Side-chain choices in a minibinder for ribosomal protein L18

This site on the 50S ribosomal protein L18 from Pentapetalae poses a problem of mixed chemistry. Its strands, loops and helices display aromatic and aliphatic groups among charged side chains, hydroxyls and exposed backbone. A binder has to cover the greasy parts while leaving the polar groups with partners, either its own atoms or water.

The target sequence is: MMKSKYVLRVFLSAKHMTANVVEWNERRVVAEASTVEHAISNAFEWGRSCNEKAAESIGEVLAMRLKTEEPGARSGVHIDVENEIKKKGVECKEGIWAVINALRNRGVKVITDEDHNKGS

The starting design, a 66-residue minibinder, is: SEKARFLREGMGVLTRYIRKNPLDEEANYGKLELYEYSEKAAAGRLTPADLAAGRRIVAKYERLLQ

Predicted starting complex, target first:
Amino acid sequence: MMKSKYVLRVFLSAKHMTANVVEWNERRVVAEASTVEHAISNAFEWGRSCNEKAAESIGEVLAMRLKTEEPGARSGVHIDVENEIKKKGVECKEGIWAVINALRNRGVKVITDEDHNKGS
Amino acid sequence: SEKARFLREGMGVLTRYIRKNPLDEEANYGKLELYEYSEKAAAGRLTPADLAAGRRIVAKYERLLQ
Repeated sequence: MMKSKYVLRVFLSAKHMTANVVEWNERRVVAEASTVEHAISNAFEWGRSCNEKAAESIGEVLAMRLKTEEPGARSGVHIDVENEIKKKGVECKEGIWAVINALRNRGVKVITDEDHNKGS
Repeated sequence: SEKARFLREGMGVLTRYIRKNPLDEEANYGKLELYEYSEKAAAGRLTPADLAAGRRIVAKYERLLQ
């Protein structure tokens, strides 16, 4: 019997951030949140521009969408942070961790490659 | 502006592509790139190189959706 596997992906540009969760076996995006959305982009109109504030908004919206669309994903979303940094560059490290922490603060269990390093 | 609208509508093309190809990470970056170009266009700061890059992205994914 096949079990679901949920993977968090974070995409950063100079001004914007998208995070989505994919169910790997069915190859399906189960939830997404992005600073290009009007509701999220309004957070920057308060005169602040930082990845931390964007990540907090992303985490709030994504956690809420997971609860609605795929509640089981909140019990385990995987991301290989080291691999993401290799693919995307070290300058993305802070943004990736900001999203992870925002999700954790909102009740989403995020499982990282650092959790595997404990077993080495 | 008309350039900004073209670029935002191009994001719709990428959204449809990503729905069918959810593991393709390059398309997610392309979508963000198009949005940033649309912001530049709205502010009157879009360069010809940016517009050309945006057009190439939209054309690529339109063809891939065929």

All structures and changes in binding described here are computed predictions, not experimental observations. Each candidate makes one or two swaps in the parent sequence, meaning the best design up to that point, and is compared with it.

Candidate 1. E36D+E39D is expected to be a stronger binder than the starting design. Both swaps shorten an acidic side chain on the binder's second helix. Asp36 keeps the hydrogen bonds that glutamate makes to target Ser13 and the Lys15 backbone, adds one to the Ala14 backbone, and rests against Lys15. Asp39 keeps its hydrogen bond to target His16 and now also lies against it, while binder Leu32 gains contact with target Leu12 and His16. Shorter side chains may let the helix settle closer, though neither swap can be credited alone. Both are carried forward.

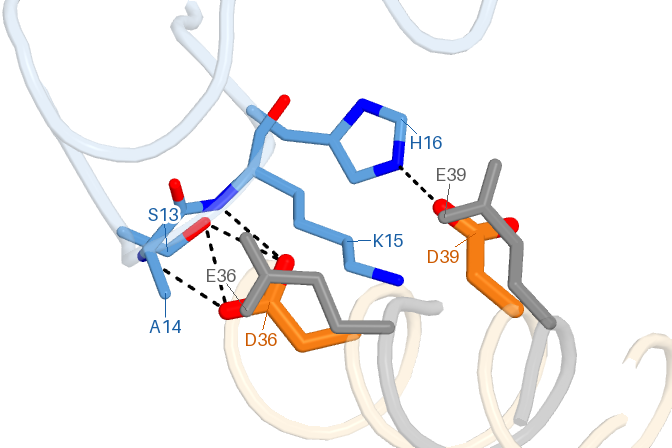
The E36D+E39D swaps, with old side chains in gray, new ones in orange, and target Ser13, Ala14, Lys15 and His16 in blue. Dashes in these pictures mark polar contacts in a single prediction; the description keeps to bonds found in a majority of the models.

Candidate 2. With A41L, the design is expected to be a stronger binder than the parent sequence. Position 41 lies on the binder's second helix, where neither alanine nor leucine has a lasting contact with the target, so the interface does not explain the gain. Leucine might improve packing within the binder itself. The swap is kept.

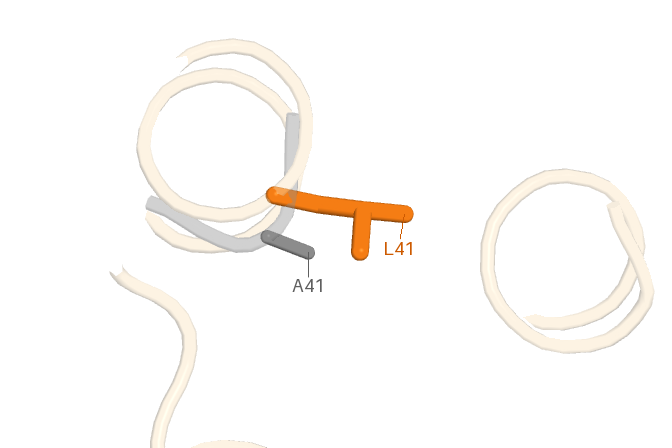
The A41L swap, with no target residue near enough to be drawn.

Candidate 3. Y29W is expected to give a much weaker binder. In the parent sequence, Tyr29 on the second helix lies against target Phe11 and Lys88 and hydrogen-bonds to that lysine. Tryptophan touches both and reaches target Lys87 too, but loses the hydrogen bond. Its larger, rigid ring system may fit poorly here, so touching more residues need not mean a better fit. The binder keeps Tyr29.

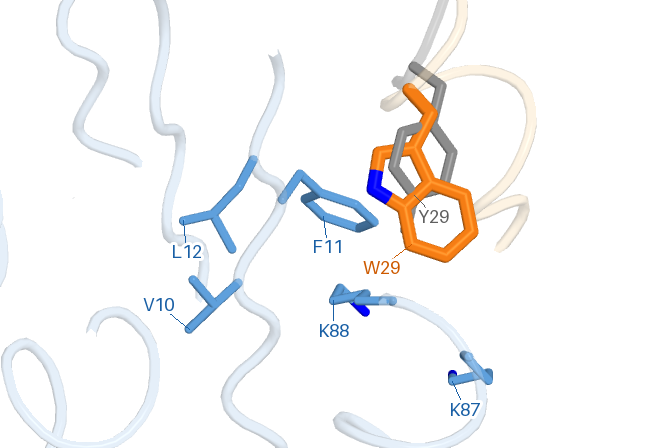
The Y29W swap beside target Val10, Phe11, Leu12, Lys87 and Lys88.

Candidate 4. D24G+L32F is expected to be a far weaker binder. On the second helix, Phe32 meets the same target residues as leucine: Phe11, Leu12, Ser13, His16, Met17 and Thr18. In the binder's loop, Gly24 gives up aspartate's glancing contact with target Arg9. Some contacts appear elsewhere, including a salt bridge from binder Lys31 to target Glu32. However, binder Pro22 loses its backbone hydrogen bond to target Arg9, and binder Asp36 loses its bonds to target Ser13 and Ala14. The ring may displace the helix, or glycine may loosen the loop. Neither swap is kept.

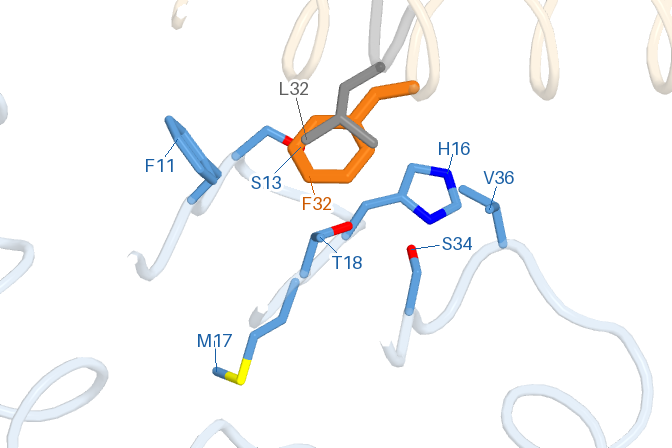
The L32F swap among target Phe11, Ser13, His16, Met17, Thr18, Ser34 and Val36.

Candidate 5. For M11I+D24S, the expectation is a stronger binder. Position 11, on the binder's first helix, makes no persistent target contact as methionine or isoleucine, and Ser24 in the loop only grazes target Arg9, as aspartate does. The contacts leave the gain unexplained, although either swap could affect the binder's own shape. Both enter the parent sequence.

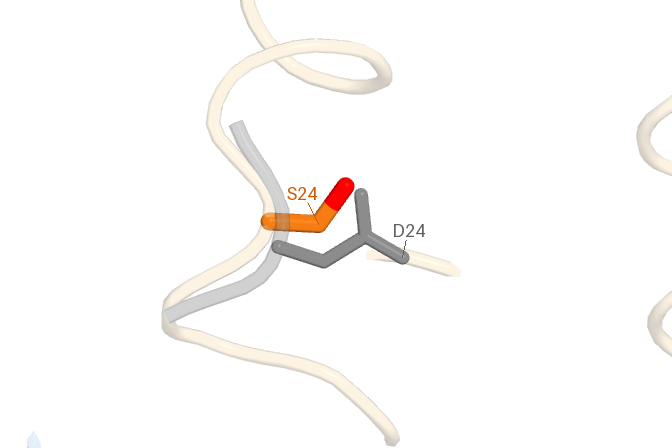
The D24S swap, with no target residue close enough to appear.

Candidate 6. E25N+N28I, both on the second helix, is expected to make a much weaker binder. Binder Glu25 forms a salt bridge with target Lys87 while sitting near the like charge of Glu84. Asn25 gives up both interactions and hydrogen-bonds to target Arg9. Both swapped positions still touch target Phe11, but binder Leu32 loses contact with target Met17. The missing salt bridge is a plausible cost, as is branched isoleucine in place of a small polar residue. The pair is dropped.

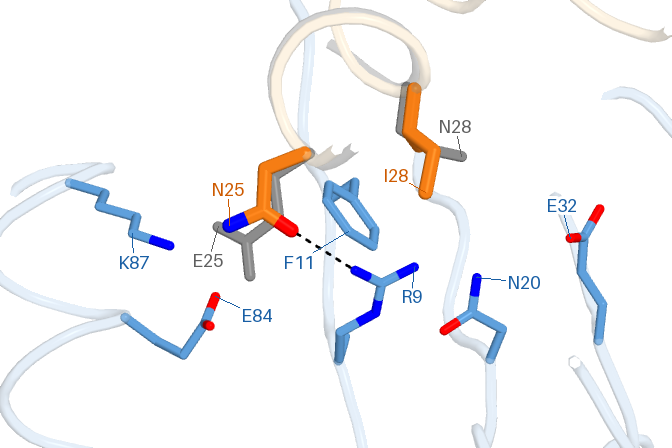
The E25N+N28I swaps with target Arg9, Phe11, Asn20, Glu32, Glu84 and Lys87.

Candidate 7. L32Q is expected to be a far weaker binder. Binder Leu32 sits centrally in the interface, against target Phe11, Leu12, Ser13, His16 and Met17. Glutamine trades much of this packing for hydrogen bonds to target Ser13, Thr18 and the Phe11 backbone. Despite some gains elsewhere, binder Pro22, Leu23 and Asp36 lose their respective contacts with target Arg9, Trp24 and Ser13. An amide must shed water to enter an interface, and its new bonds probably fail to repay that cost and the lost packing. Leucine stays.

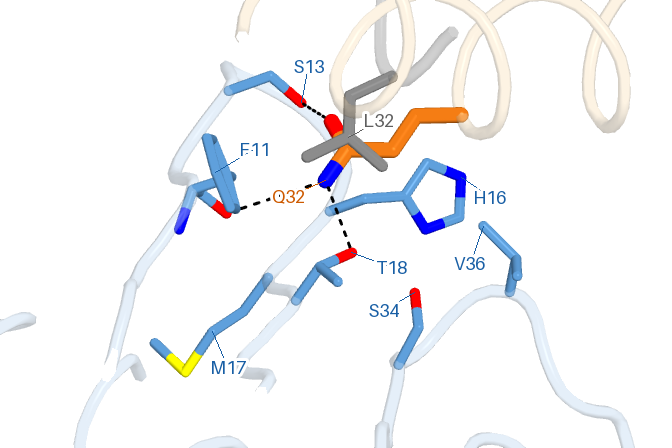
The L32Q swap surrounded by target Phe11, Ser13, His16, Met17, Thr18, Ser34 and Val36.

Candidate 8. From L23P+R45I, a much weaker binder is expected. Leu23, in the loop before the binder's second helix, nestles against target Val22, Trp24 and Arg27 and bonds to Arg9 through its backbone. Proline retains all but the Val22 contact, while neighbouring binder Pro22 loses its own bond to target Arg9. In the loop after the helix, Ile45 removes a positive charge near target Lys15 and forms no stable contact. Disturbance around position 23 may outweigh any relief from repulsion, but the effects are not separated. Neither swap is retained.

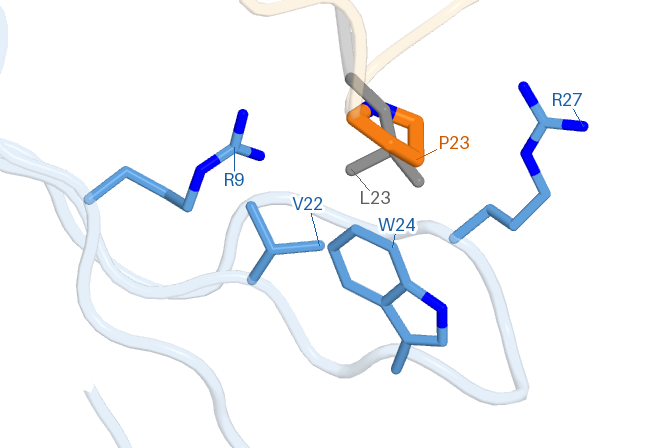
The L23P swap next to target Arg9, Val22, Trp24 and Arg27.

Candidate 9. Y29N is expected to bind about as well as the parent sequence. Binder Tyr29 now rests only on target Phe11, and asparagine scarcely reaches that ring. The tyrosine's contact therefore seems to contribute little, which suggests that tryptophan's trouble in candidate 3 comes more from bulk than from a lost hydrogen bond. With no clear gain, Tyr29 remains.

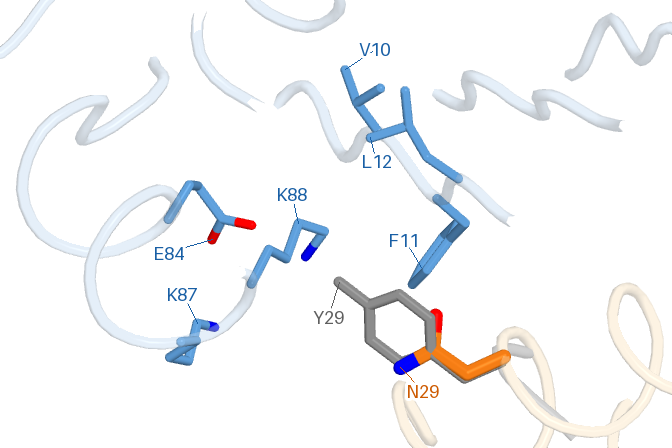
The Y29N swap near target Phe11, Glu84, Lys87 and Lys88.

Candidate 10. L23N+D36F is expected to yield a far weaker binder. The candidate cannot be placed reliably on the target, so its contacts are unknown. Chemically, it puts a polar amide where binder Leu23 meets target Val22 and Trp24, and a nonpolar ring where binder Asp36 accepts hydrogen bonds from the target loop. Either mismatch could be enough, and both swaps are discarded.

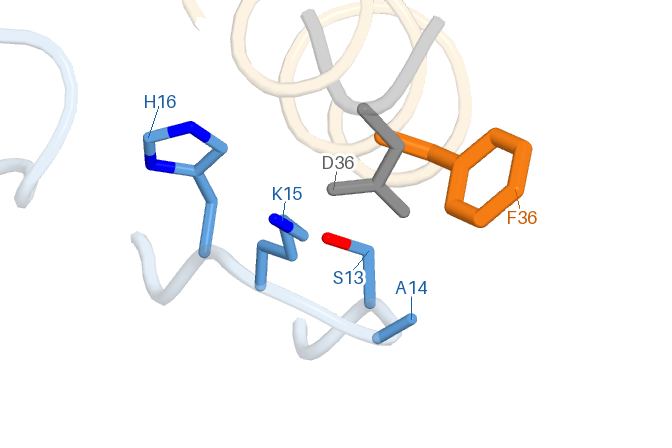
The D36F swap, overlaid on the pose of the parent sequence, with target Ser13, Ala14, Lys15 and His16.

Candidate 11. With P22I+Y35I, the design is expected to be a much weaker binder. In the parent sequence, loop residue Pro22 bonds through its backbone to target Arg9, and Tyr35 on the second helix leans on target Val36. No dependable bound arrangement emerges for the candidate. Losing proline may relax the loop, and isoleucine may cover the valine poorly, but both ideas are conjecture. The parent sequence is unchanged.

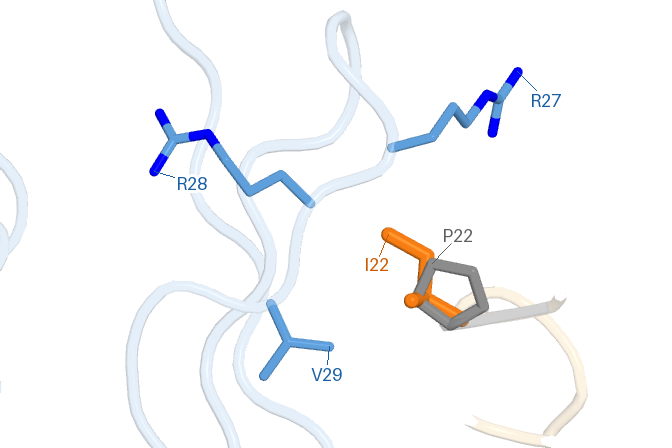
The P22I swap, superimposed on the pose of the parent sequence, with target Arg27, Arg28 and Val29.

Candidate 12. D36S is expected to be a far weaker binder. Binder Asp36 hydrogen-bonds to target Ser13 and the backbone of Ala14 and Lys15, whereas with serine the binding geometry becomes uncertain. This lone swap shows that being small and polar is not sufficient here. Serine probably lacks the reach and charge that let a carboxylate gather several donors beside a lysine. Aspartate is retained.

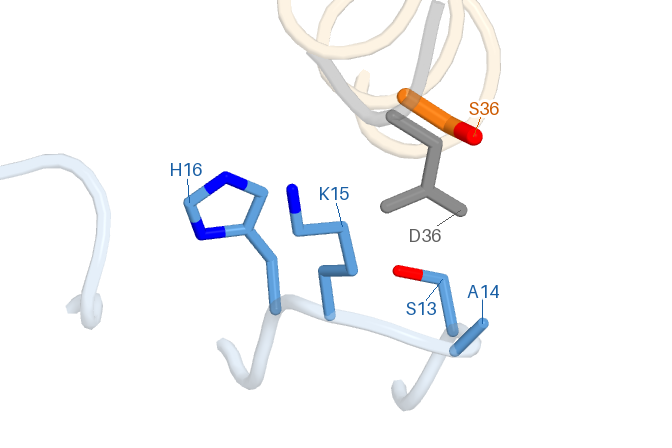
The D36S swap facing target Ser13, Ala14, Lys15 and His16.

Candidate 13. For Y29M+D36M, a much weaker binder is expected. The modelled complex is too uncertain to say what replaces binder Tyr29's contact with target Phe11, or binder Asp36's bonds to the target loop. Methionine cannot reproduce a carboxylate's hydrogen bonding, and candidate 12 makes position 36 the likelier cause, although Y29M is not tested alone. Neither swap goes forward.

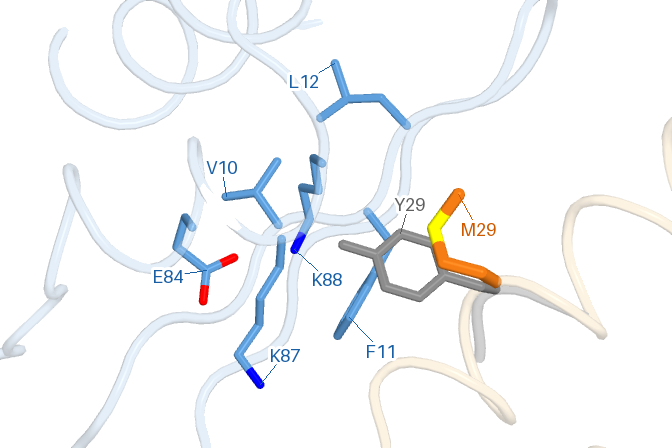
The Y29M swap alongside target Phe11, Glu84, Lys87 and Lys88.

Candidate 14. N28F+D36H is expected to produce a far weaker binder. No trustworthy placement is found from which to read new contacts. Phenylalanine adds considerable bulk where binder Asn28 touches target Phe11, and histidine puts a mostly neutral ring where binder Asp36 meets the target loop. The result fits a need for an acid at position 36, but says little about position 28 alone. Both swaps are set aside.

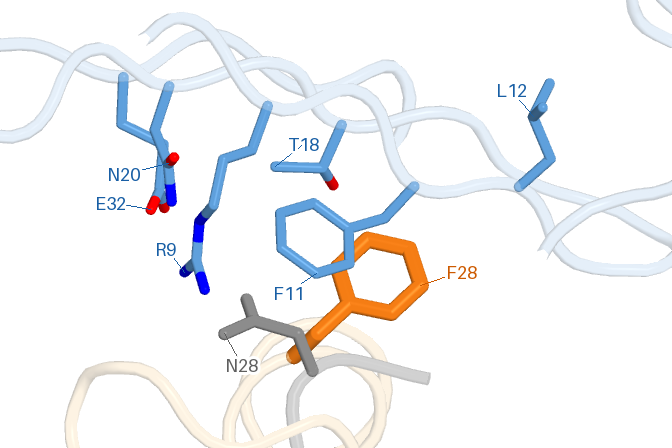
The N28F swap with target Arg9, Phe11, Leu12, Thr18, Asn20 and Glu32.

Candidate 15. L23A is expected to be a much weaker binder. Binder Leu23 spans target Val22, Trp24 and Arg27, and trimming it to a methyl group leaves no well-defined complex. Alanine still has the backbone atoms needed to bond to target Arg9, so the loss most likely reflects leucine's missing hydrophobic surface. The parent sequence keeps Leu23.

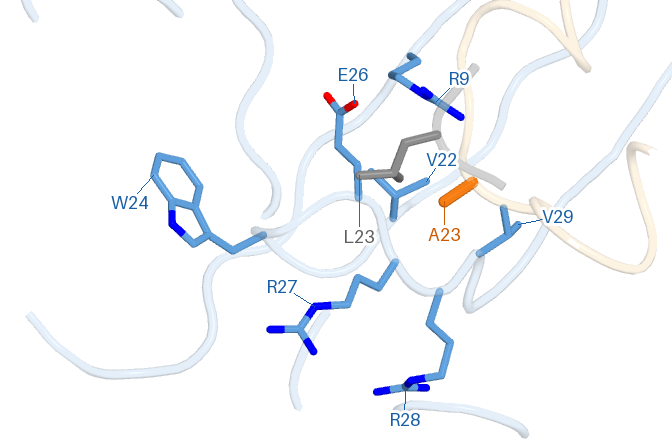
The L23A swap near target Arg9, Val22, Trp24 and Arg27.

Candidate 16. Y35L+R45E is expected to give a weaker binder. Binder Leu35 preserves tyrosine's contact with target Val36 and adds His16. Binder Glu45 removes the like charge near target Lys15 but forms no lasting salt bridge. These changes look harmless, yet binder Leu32 loses touch with target Met17, perhaps because the helix shifts. The contacts give no firm explanation, and the pair is not kept.

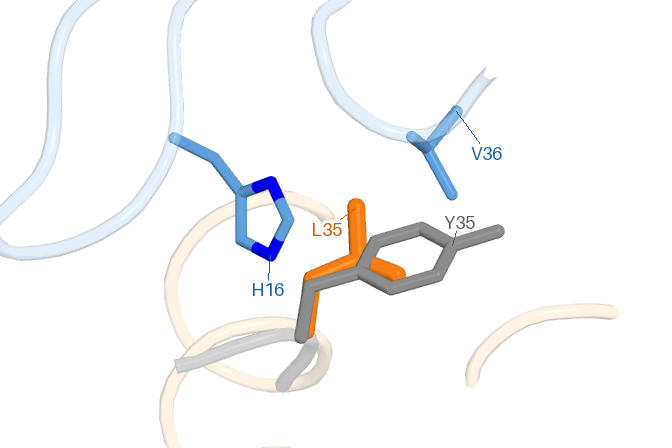
The Y35L swap beside target His16 and Val36.

Candidate 17. With E25D+Y29N, the design is expected to be a weaker binder. Binder Asp25 still touches target Phe11, sits near Glu84 and pairs with Lys87, and it adds a salt bridge to Arg9. Binder Asn29 only brushes the target Phe11 ring on which tyrosine rests. Since Y29N alone changes little, E25D is the likelier cause, by itself or in combination. The shorter acid may meet its partners with poorer geometry, although the contacts do not show this. Neither swap is adopted.

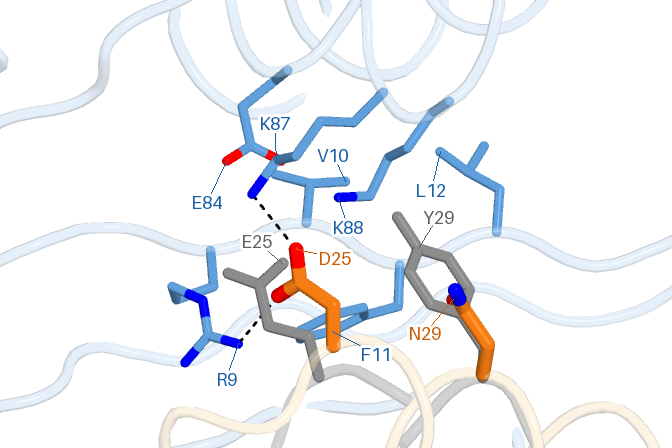
The E25D+Y29N swaps with target Arg9, Phe11, Glu84, Lys87 and Lys88.

The best design overall is candidate 5, which carries M11I+D24S+E36D+E39D+A41L. It is expected to be a far stronger binder than the starting design, and its interface is predicted with confidence.

Its sequence is: SEKARFLREGIGVLTRYIRKNPLSEEANYGKLELYDYSDKLAAGRLTPADLAAGRRIVAKYERLLQ

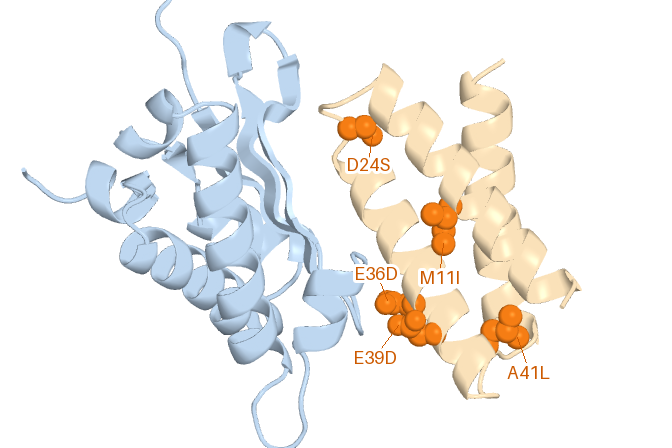
The whole final complex, with the target in pale blue, the binder in pale orange, and side chains that differ from the start as orange spheres.

For this target, the predictions favor leucine anchors supported by well-placed acids. Binder Leu23 covers the target patch of Val22, Trp24 and Arg27, and binder Leu32 fills the surface around target Phe11, His16 and Met17. Binder position 36 needs a carboxylate facing the target's Ser13 to Lys15 loop, and aspartates at 36 and 39 are together preferred to glutamates. At binder position 25, near target Lys87, the longer glutamate appears preferable. Position 29 accepts tyrosine or asparagine. Binder Leu41 and the pairing of Ile11 with Ser24 are also favored, despite little or no target contact.

The predictions argue against shrinking binder Leu23, making Leu32 polar, removing the acid at 36, or placing tryptophan at 29. Binder Pro22, Asn28, Tyr35 and Arg45 change only in paired swaps that lose ground, so keeping them is prudent, though their individual importance is unresolved. Extra hydrogen bonds or salt bridges do not by themselves improve predicted binding, particularly when they come at the expense of the leucine packing or the hold on the target loop.